Supplementary Note: Sequence variants of a 68-residue minibinder against a STAS/SEC14 domain-containing protein

The surface covered by the binder combines a long helix near the start of the target, the exposed edge of a neighboring β-strand, and one face of a helix close to the target's C-terminus. The target is a STAS/SEC14 domain-containing protein from Hymenobacteraceae. All structures and rankings described here are computed, not measured, so whether any of these designs binds is unknown. Each variant is compared with the parent sequence, meaning the best design so far, and replaces it only if it ranks better.

Target sequence: MGYLTEENIKTGARAYTQALAEAGYKCVLNDTRLIIGSWDHSIDWVVNEWAPSAAKAGLKRFAMLANPESLGESSASTFLSEVKAFEARSFDNLDTARKWLAEAYTR

Starting binder sequence: MRVSRDRESDDVYLLEDDGGVETLLRIRPLGPDDPENPFGAPYLEVTWSDVVPNEDDYEEITLEEFLQ

In the starting model, the binder's last strand, residues 43 to 49, pairs through its backbone with target strand residues 27 to 31. Binder Leu44, Val46 and Trp48 point nonpolar side chains at the target, largely toward its first helix around Tyr16. Binder Phe39 and Tyr43 lie by target Arg98, a basic residue on the C-terminal helix, while binder Pro42 sits against target Tyr25 and Tyr105.

1. The first variant carries L30E, at the end of the binder's third strand, and ranks worse than the parent sequence. Leu30 touches target Tyr25 only lightly, and Glu30 makes no lasting contact with the target. Binder Leu14 and Leu63 also lose their contacts with target Thr11. A likely reason is that the charged side chain gives up a small nonpolar contact and finds no partner in exchange.

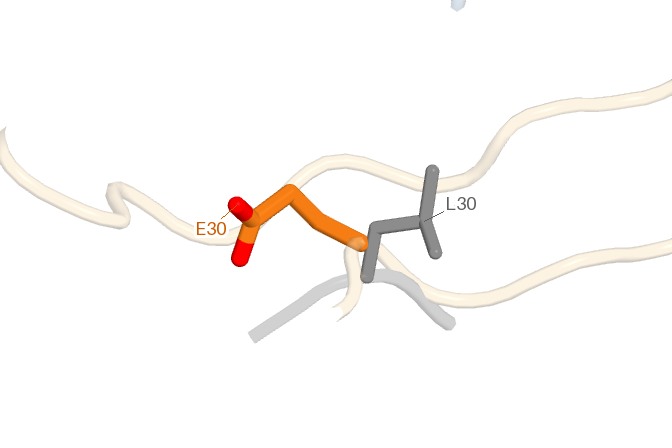
Close-up of L30E, with the old side chain in gray and the new one in orange; target residues are blue in these views, but none is close enough to be drawn here. Only one of the repeated predictions is pictured each time, with dashes for its possible hydrogen bonds; the text goes by what most predictions agree on, which may be fewer bonds.

2. V46R changes the middle of the pairing strand, and the variant is inferior by the score. Val46 rests on target Tyr16, while its backbone bonds to target Leu29 and Asp31. Arg46 keeps all of this and adds contact with target Asn30, yet binder Trp48 loses its contact with target Gly12. The long, charged side chain probably suits this mostly nonpolar spot less well than valine does.

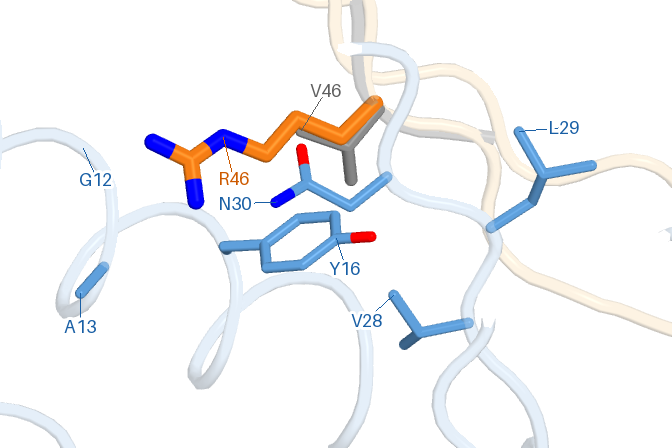
Close-up of V46R with target residues Gly12, Ala13, Tyr16, Val28, Leu29 and Asn30.

3. With L25W and V46W made together, the variant is predicted to weaken binding. Leu25 contacts target Gly12 and Tyr16, whereas Trp25 meets only target Leu4. Trp46 gains contacts with target Gly12, Ala13 and Asn30 and keeps its backbone bonds, but the salt bridge between binder Glu45 and target Arg98 disappears. Two bulky rings may be too large for this part of the interface, though the pair cannot show which edit matters more.

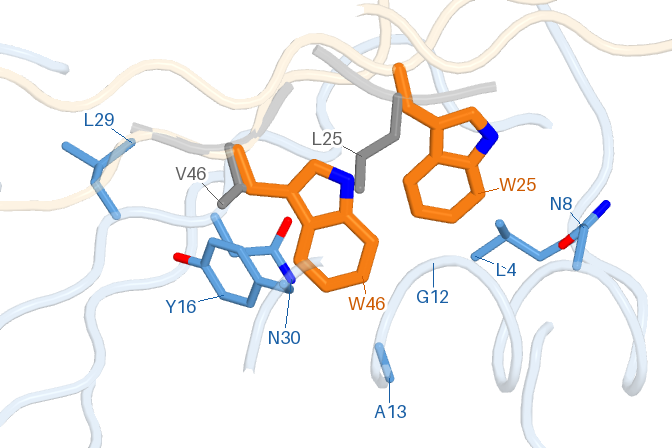
Close-up of L25W and V46W with target residues Leu4, Asn8, Gly12, Ala13, Tyr16, Leu29 and Asn30.

4. D50N, in the loop after the last strand, ranks about level with the parent sequence, which is kept. Asp50 only grazes target Met1 and Leu34; the side chain of Asn50 forms a hydrogen bond with the backbone of target Tyr3. Binder Thr23 gains a hydrogen bond to target Asn8, while binder Leu14, Leu63 and Phe66 each lose a contact with the target's first helix. These gains and losses may offset each other.

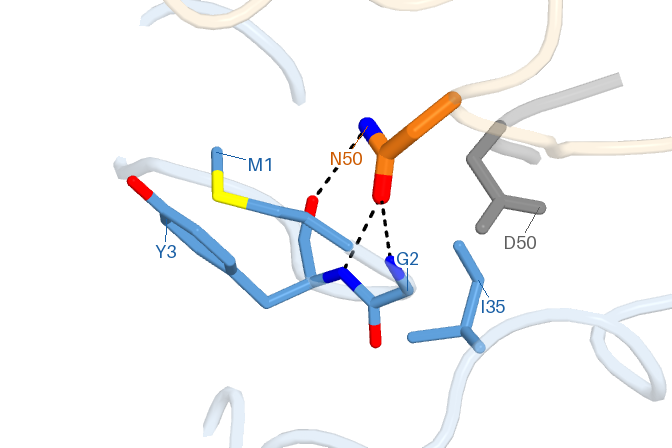
Close-up of D50N, with the old binder laid onto the new pose, and target residues Met1, Gly2, Tyr3 and Ile35.

5. The next variant combines I27E and Y43W and ranks worse. Ile27 lies against target Ala15 and Tyr16, contacts that Glu27 does not hold. Tyr43 touches target Cys27, Leu29, Arg98 and Leu101 and hydrogen-bonds to Arg98; Trp43 reaches Ala102 but loses that bond and the contact with Leu29. The binder's pose also shifts. Placing a charge where a nonpolar side chain was buried is a plausible cause, but the two edits are not separated.

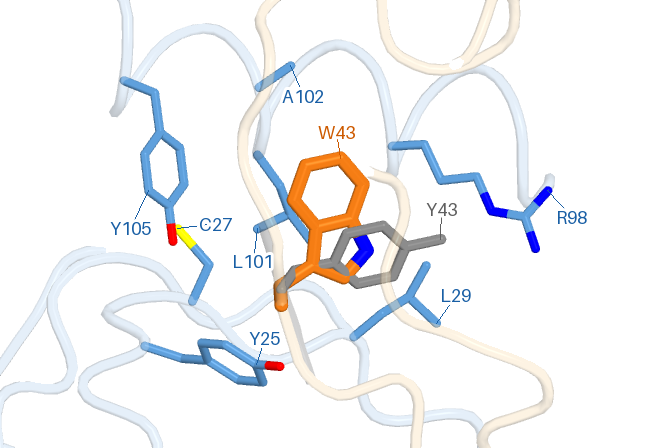
Close-up of Y43W with target residues Tyr25, Cys27, Leu29, Arg98, Leu101, Ala102 and Tyr105.

6. F39V and D50N together leave the score roughly unchanged, and neither is carried forward. Phe39 lies against target Arg98 and Lys99, and the smaller Val39 keeps both contacts and adds target Ala102. Asn50 again bonds through its side chain to the backbone of target Tyr3. On the other side of the balance, binder Glu16 loses its hydrogen bond to target Asn8. Trading one nonpolar side chain for another beside two basic residues seems to change little.

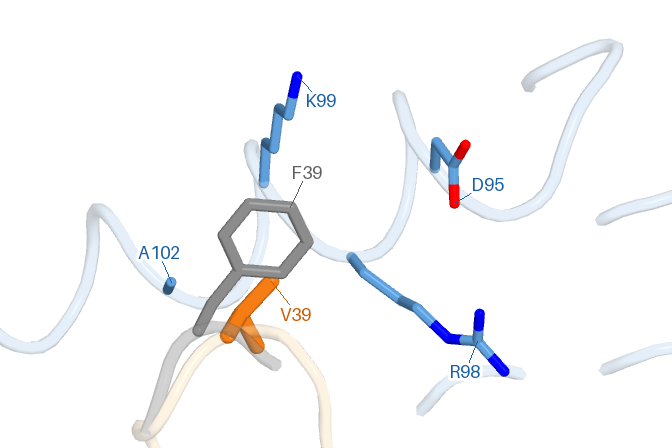
Close-up of F39V with target residues Asp95, Arg98, Lys99 and Ala102.

7. L14V, in the binder's second strand, gives a variant that ranks on a par with the parent sequence, which stays in place. Leu14 contacts target Thr11 and Ala15, and the shorter Val14 only skims them. Binder Glu16 loses its bond to target Asn8, but binder Thr23 gains one to the same residue. The edit keeps the side chain nonpolar, which may be why so little changes.

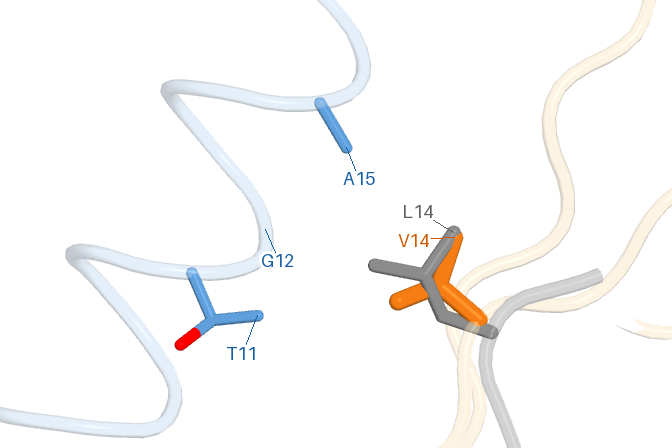
Close-up of L14V with target residues Thr11, Gly12 and Ala15.

8. D17G and F39D are made together, and this variant is far superior by the score, so both edits enter the parent sequence. Asp17 has no lasting contact, while Gly17 forms a backbone hydrogen bond to target Asn8. Asp39 replaces the aromatic ring of Phe39 and still touches target Arg98, though no longer Lys99. Binder Met1 and Leu15 gain contacts with the target's first helix. An acid close to two basic residues is a favorable match of charge, but this variant alone cannot divide the credit.

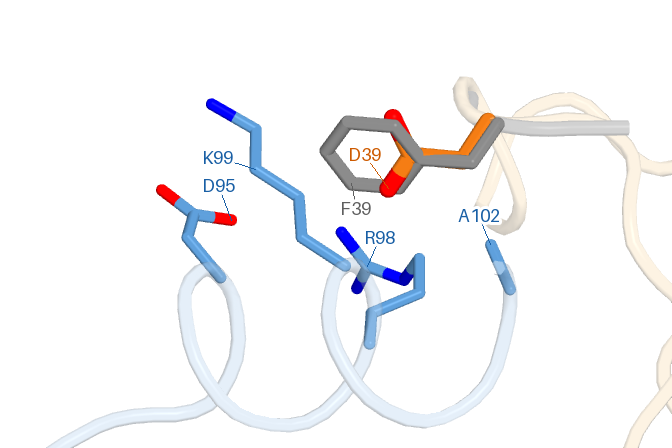
Close-up of F39D with target residues Asp95, Arg98, Lys99 and Ala102.

9. E36W, tested in the new parent sequence, ranks far worse. Glu36 sits in a loop and makes light contact with target Arg98; Trp36 has no lasting contact at all. The recently gained contacts of binder Met1 and Leu15 with the target's first helix vanish too. The edit removes a negative charge near a basic residue and adds a large ring with nothing on the target to cover, which may account for part of the drop.

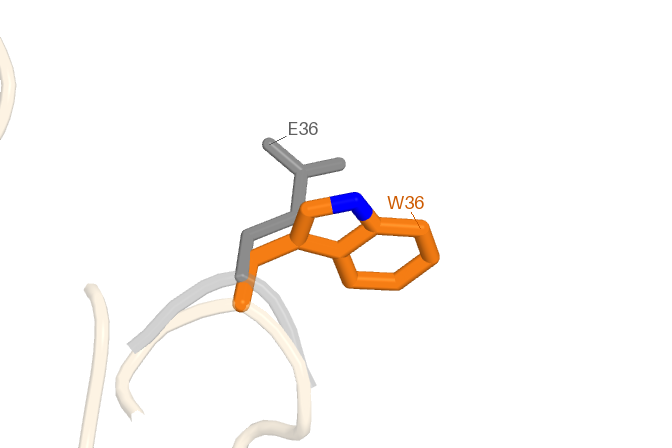
Close-up of E36W; no target residue is close enough to be drawn.

10. L44A, in the pairing strand, is predicted to weaken binding by a wide margin. Leu44 fills a space lined by target Tyr16, Ala19, Leu20 and Val28, and Ala44 reaches only Leu20. The backbone bonds to target Cys27 and Leu29 survive, and binder Glu45 regains its salt bridge with target Arg98. The likeliest explanation is size: alanine is too small to replace the lost nonpolar contact.

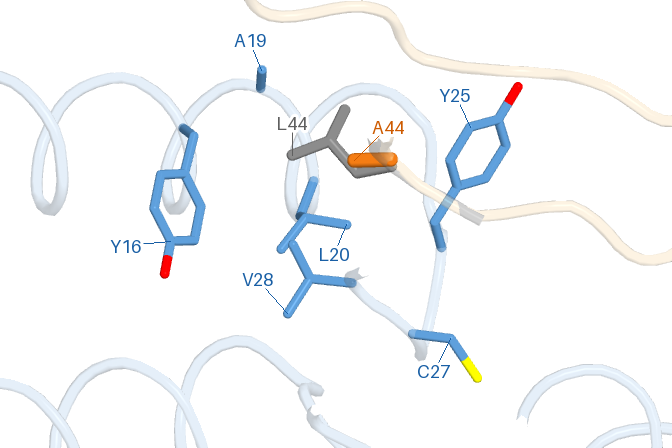
Close-up of L44A with target residues Tyr16, Ala19, Leu20, Tyr25, Cys27 and Val28.

11. T23V, in the third strand, makes the variant far inferior by the score. Thr23 touches target Leu4 and Asn8 and hydrogen-bonds to Asn8. Val23, similar in size, keeps both contacts but not the bond, and binder Met1 and Leu15 lose theirs with the same helix. Valine's side chain cannot form hydrogen bonds, so target Asn8 probably goes without a polar partner here.

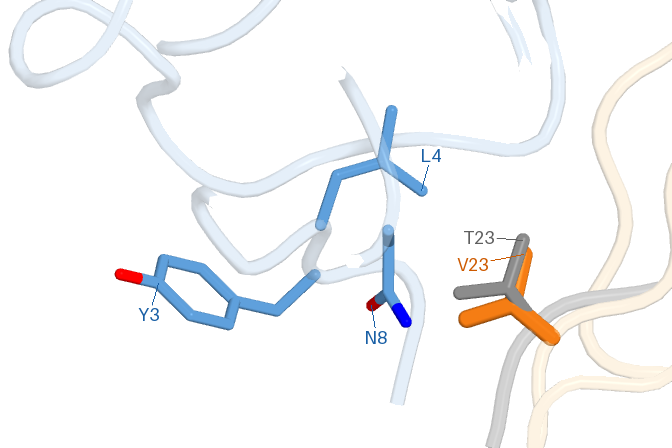
Close-up of T23V with target residues Tyr3, Leu4 and Asn8.

12. Q68M alters the binder's last residue, and the variant ranks far worse. Gln68 forms a hydrogen bond to target Gln18 through its backbone; Met68 loses it and only brushes target Gln18 and Glu22. No other contact changes noticeably. Because the lost bond does not involve the glutamine side chain, the contacts do not fully explain so large a drop.

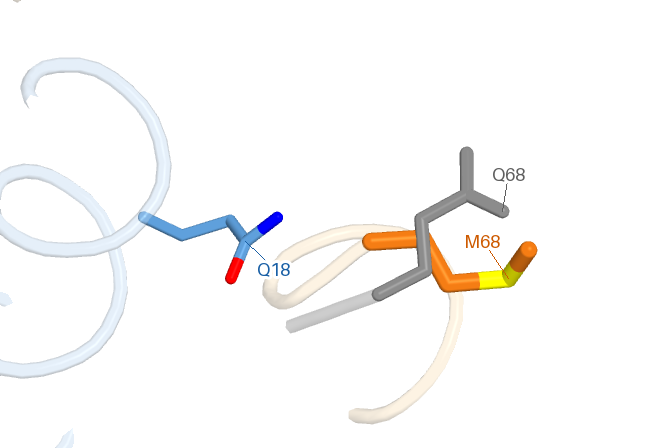
Close-up of Q68M with target residue Gln18.

13. P42D, just before the pairing strand, is predicted to weaken binding strongly. Both Pro42 and Asp42 touch target Tyr25 and Tyr105 and make a backbone hydrogen bond to Tyr105, so the local contacts look the same. The visible losses are elsewhere, at binder Met1 and Leu15. A charged side chain may be less at home than proline against two aromatic residues, but the contacts alone do not settle it.

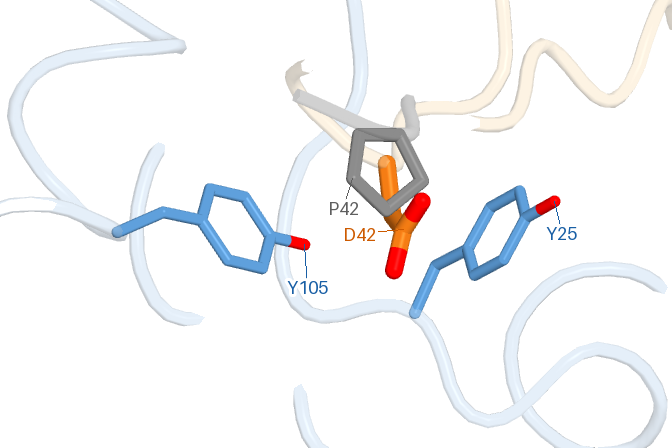
Close-up of P42D with target residues Tyr25 and Tyr105.

14. G31L, in the loop after the third strand, ranks far below the parent sequence. Gly31 lightly touches target Tyr25, and Leu31 lightly touches target Ala102 instead. Binder Arg28 now lies near target Arg98, an unfavorable pairing of like charges, and binder Met1 and Leu15 again lose their contacts. Leucine adds considerable bulk here for almost no contact, which may be the problem.

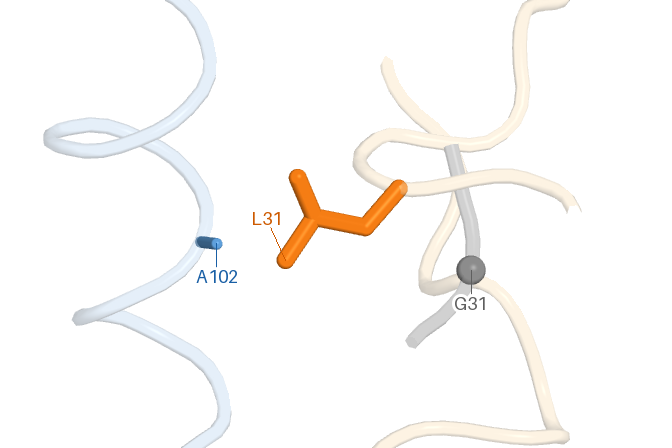
Close-up of G31L, with the old binder laid onto the new pose, and target residue Ala102.

15. M1Q, at the binder's first residue, changes the ranking very little, and the parent sequence is retained. Met1 contacts target Glu7, Asn8 and Thr11 and has a backbone hydrogen bond to Glu7. Gln1 keeps the contacts with Glu7 and Thr11 and hydrogen-bonds to Asn8 and Thr11. Polar bonds seem to make up for the lost nonpolar contact.

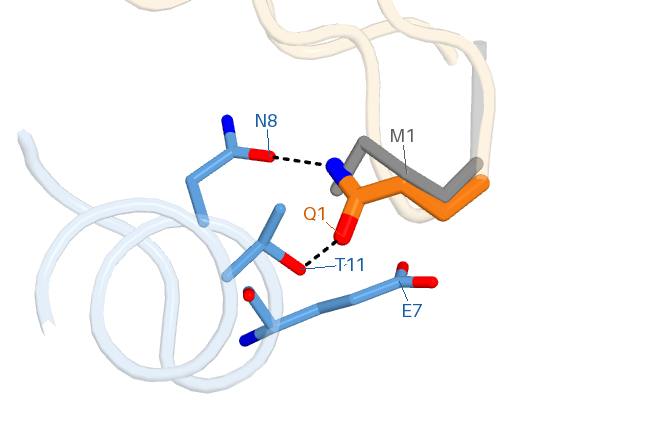
Close-up of M1Q with target residues Glu7, Asn8 and Thr11.

16. V12T, in the second strand, produces a variant that ranks better and becomes the new parent sequence. Neither Val12 nor Thr12 has a lasting contact with the target, and no other contact changes noticeably. The edit swaps a nonpolar side chain for a polar one of similar size, but the interface offers no explanation for the gain.

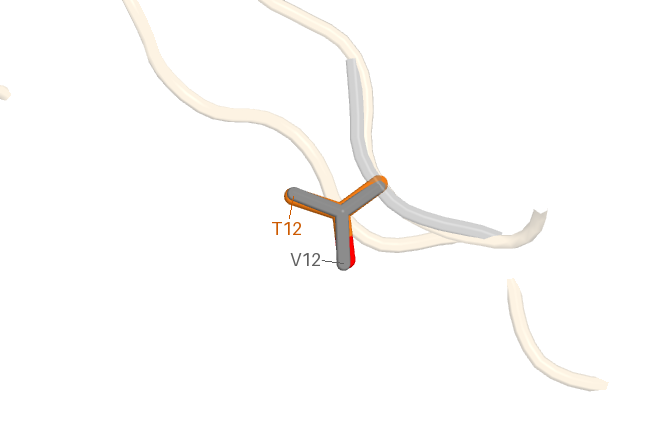
Close-up of V12T; no target residue is close enough to be drawn.

17. V46L returns to the middle of the pairing strand and scores about the same as the parent sequence, so valine stays. Leu46 keeps the contact with target Tyr16 and the backbone bonds to Leu29 and Asp31, and its extra length reaches target Val28 and Asn30. Binder Thr47 loses its contact with target Asp31. The position appears to accept a somewhat larger side chain if it is nonpolar.

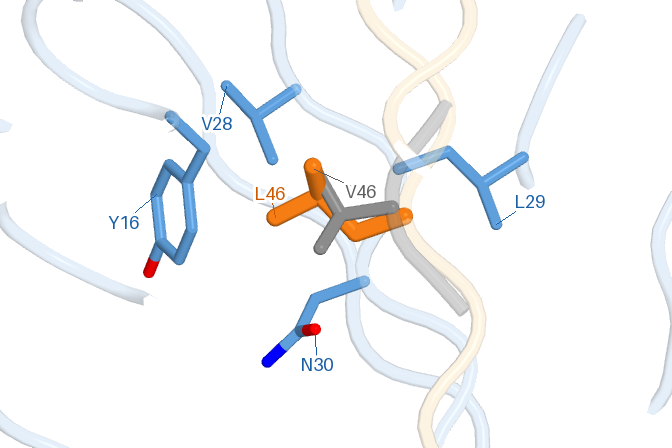
Close-up of V46L with target residues Tyr16, Val28, Leu29 and Asn30.

18. G17D, which restores the original residue, is combined with D50N, and the result is neither clearly better nor clearly worse; the parent sequence stands. Asp17 hydrogen-bonds to target Thr5 but lies near the like charge of target Glu7. Asn50 bonds through its side chain to the backbone of target Tyr3, where Asp50 bonds to that of Gly2. A new bond and a charge clash may cancel at position 17.

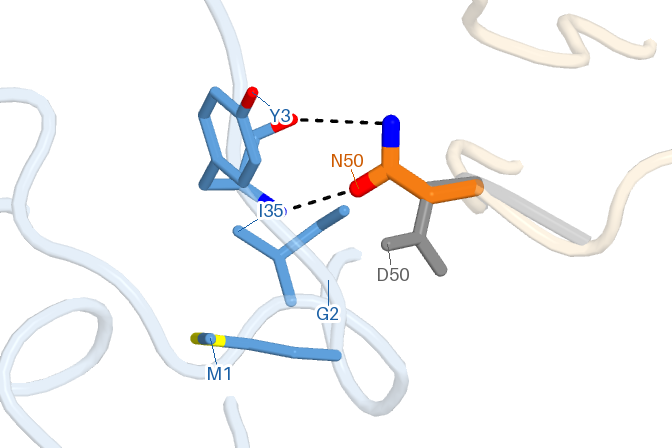
Close-up of D50N with target residues Met1, Gly2, Tyr3 and Ile35.

19. P42N tests position 42 again, and this variant ranks worse. Like proline, Asn42 contacts target Tyr25 and Tyr105 and keeps the backbone bond to Tyr105. However, binder Pro38 and Asp39 lose their contacts with target Arg98, while binder Glu45 forms a salt bridge with it. Asparagine is uncharged, so polarity beside the two tyrosines, more than charge alone, may be what is unfavorable.

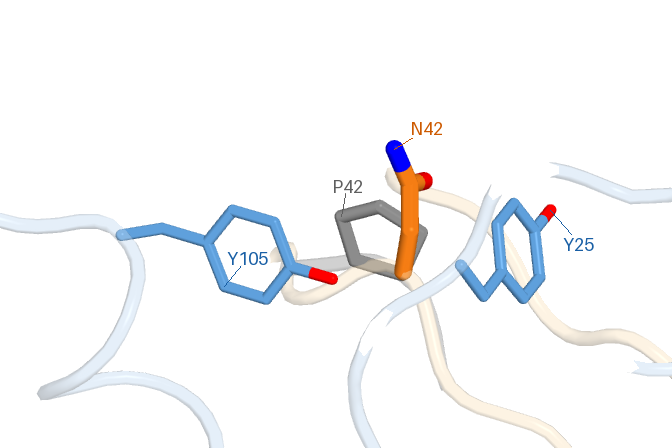
Close-up of P42N with target residues Tyr25 and Tyr105.

The best design overall is therefore the parent sequence from the sixteenth variant, which carries D17G, F39D and V12T. It ranks far better than the starting design, and its modelled interface is confident. In that model, binder Asp39 forms salt bridges with both target Arg98 and Lys99.

Final binder sequence: MRVSRDRESDDTYLLEGDGGVETLLRIRPLGPDDPENPDGAPYLEVTWSDVVPNEDDYEEITLEEFLQ

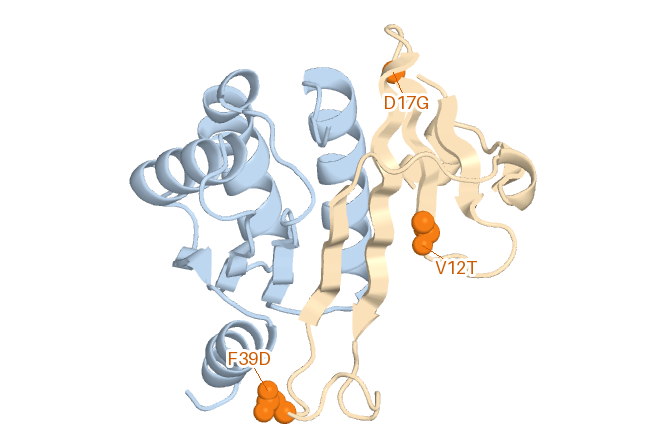
The whole final complex, with the target in pale blue, the binder in pale orange, and the side chains that differ from the start as orange spheres.

What this target wants from a binder, as far as the predictions show, is a strand paired with its exposed edge and nonpolar side chains facing its first helix. Position 44 calls for leucine, since alanine leaves too much uncovered. Position 46 favors a mid-sized nonpolar side chain: valine and leucine rank alike, arginine ranks worse, and tryptophan did too, though alongside a second edit. Trp48 makes broad contacts in the final model but was never varied.

Near the basic pair Arg98 and Lys99, the predictions favor acidic side chains. Asp39 arrived together with D17G, so its share is not proven, but restoring Asp17 alongside D50N cost little, which hints that position 39 matters more. Replacing Glu36 with tryptophan is strongly disfavored. Position 42 prefers proline against Tyr25 and Tyr105 over either polar substitute, and position 23 needs threonine's hydrogen bond to target Asn8 rather than valine.

Positions 1, 14 and 50 tolerate the similar replacements tried. The predictions advise against charge at position 30, bulk at Gly31, and methionine at position 68, the last without a full explanation. The benefit of Thr12 is also unexplained, a reminder that a residue can affect the ranking without touching the target.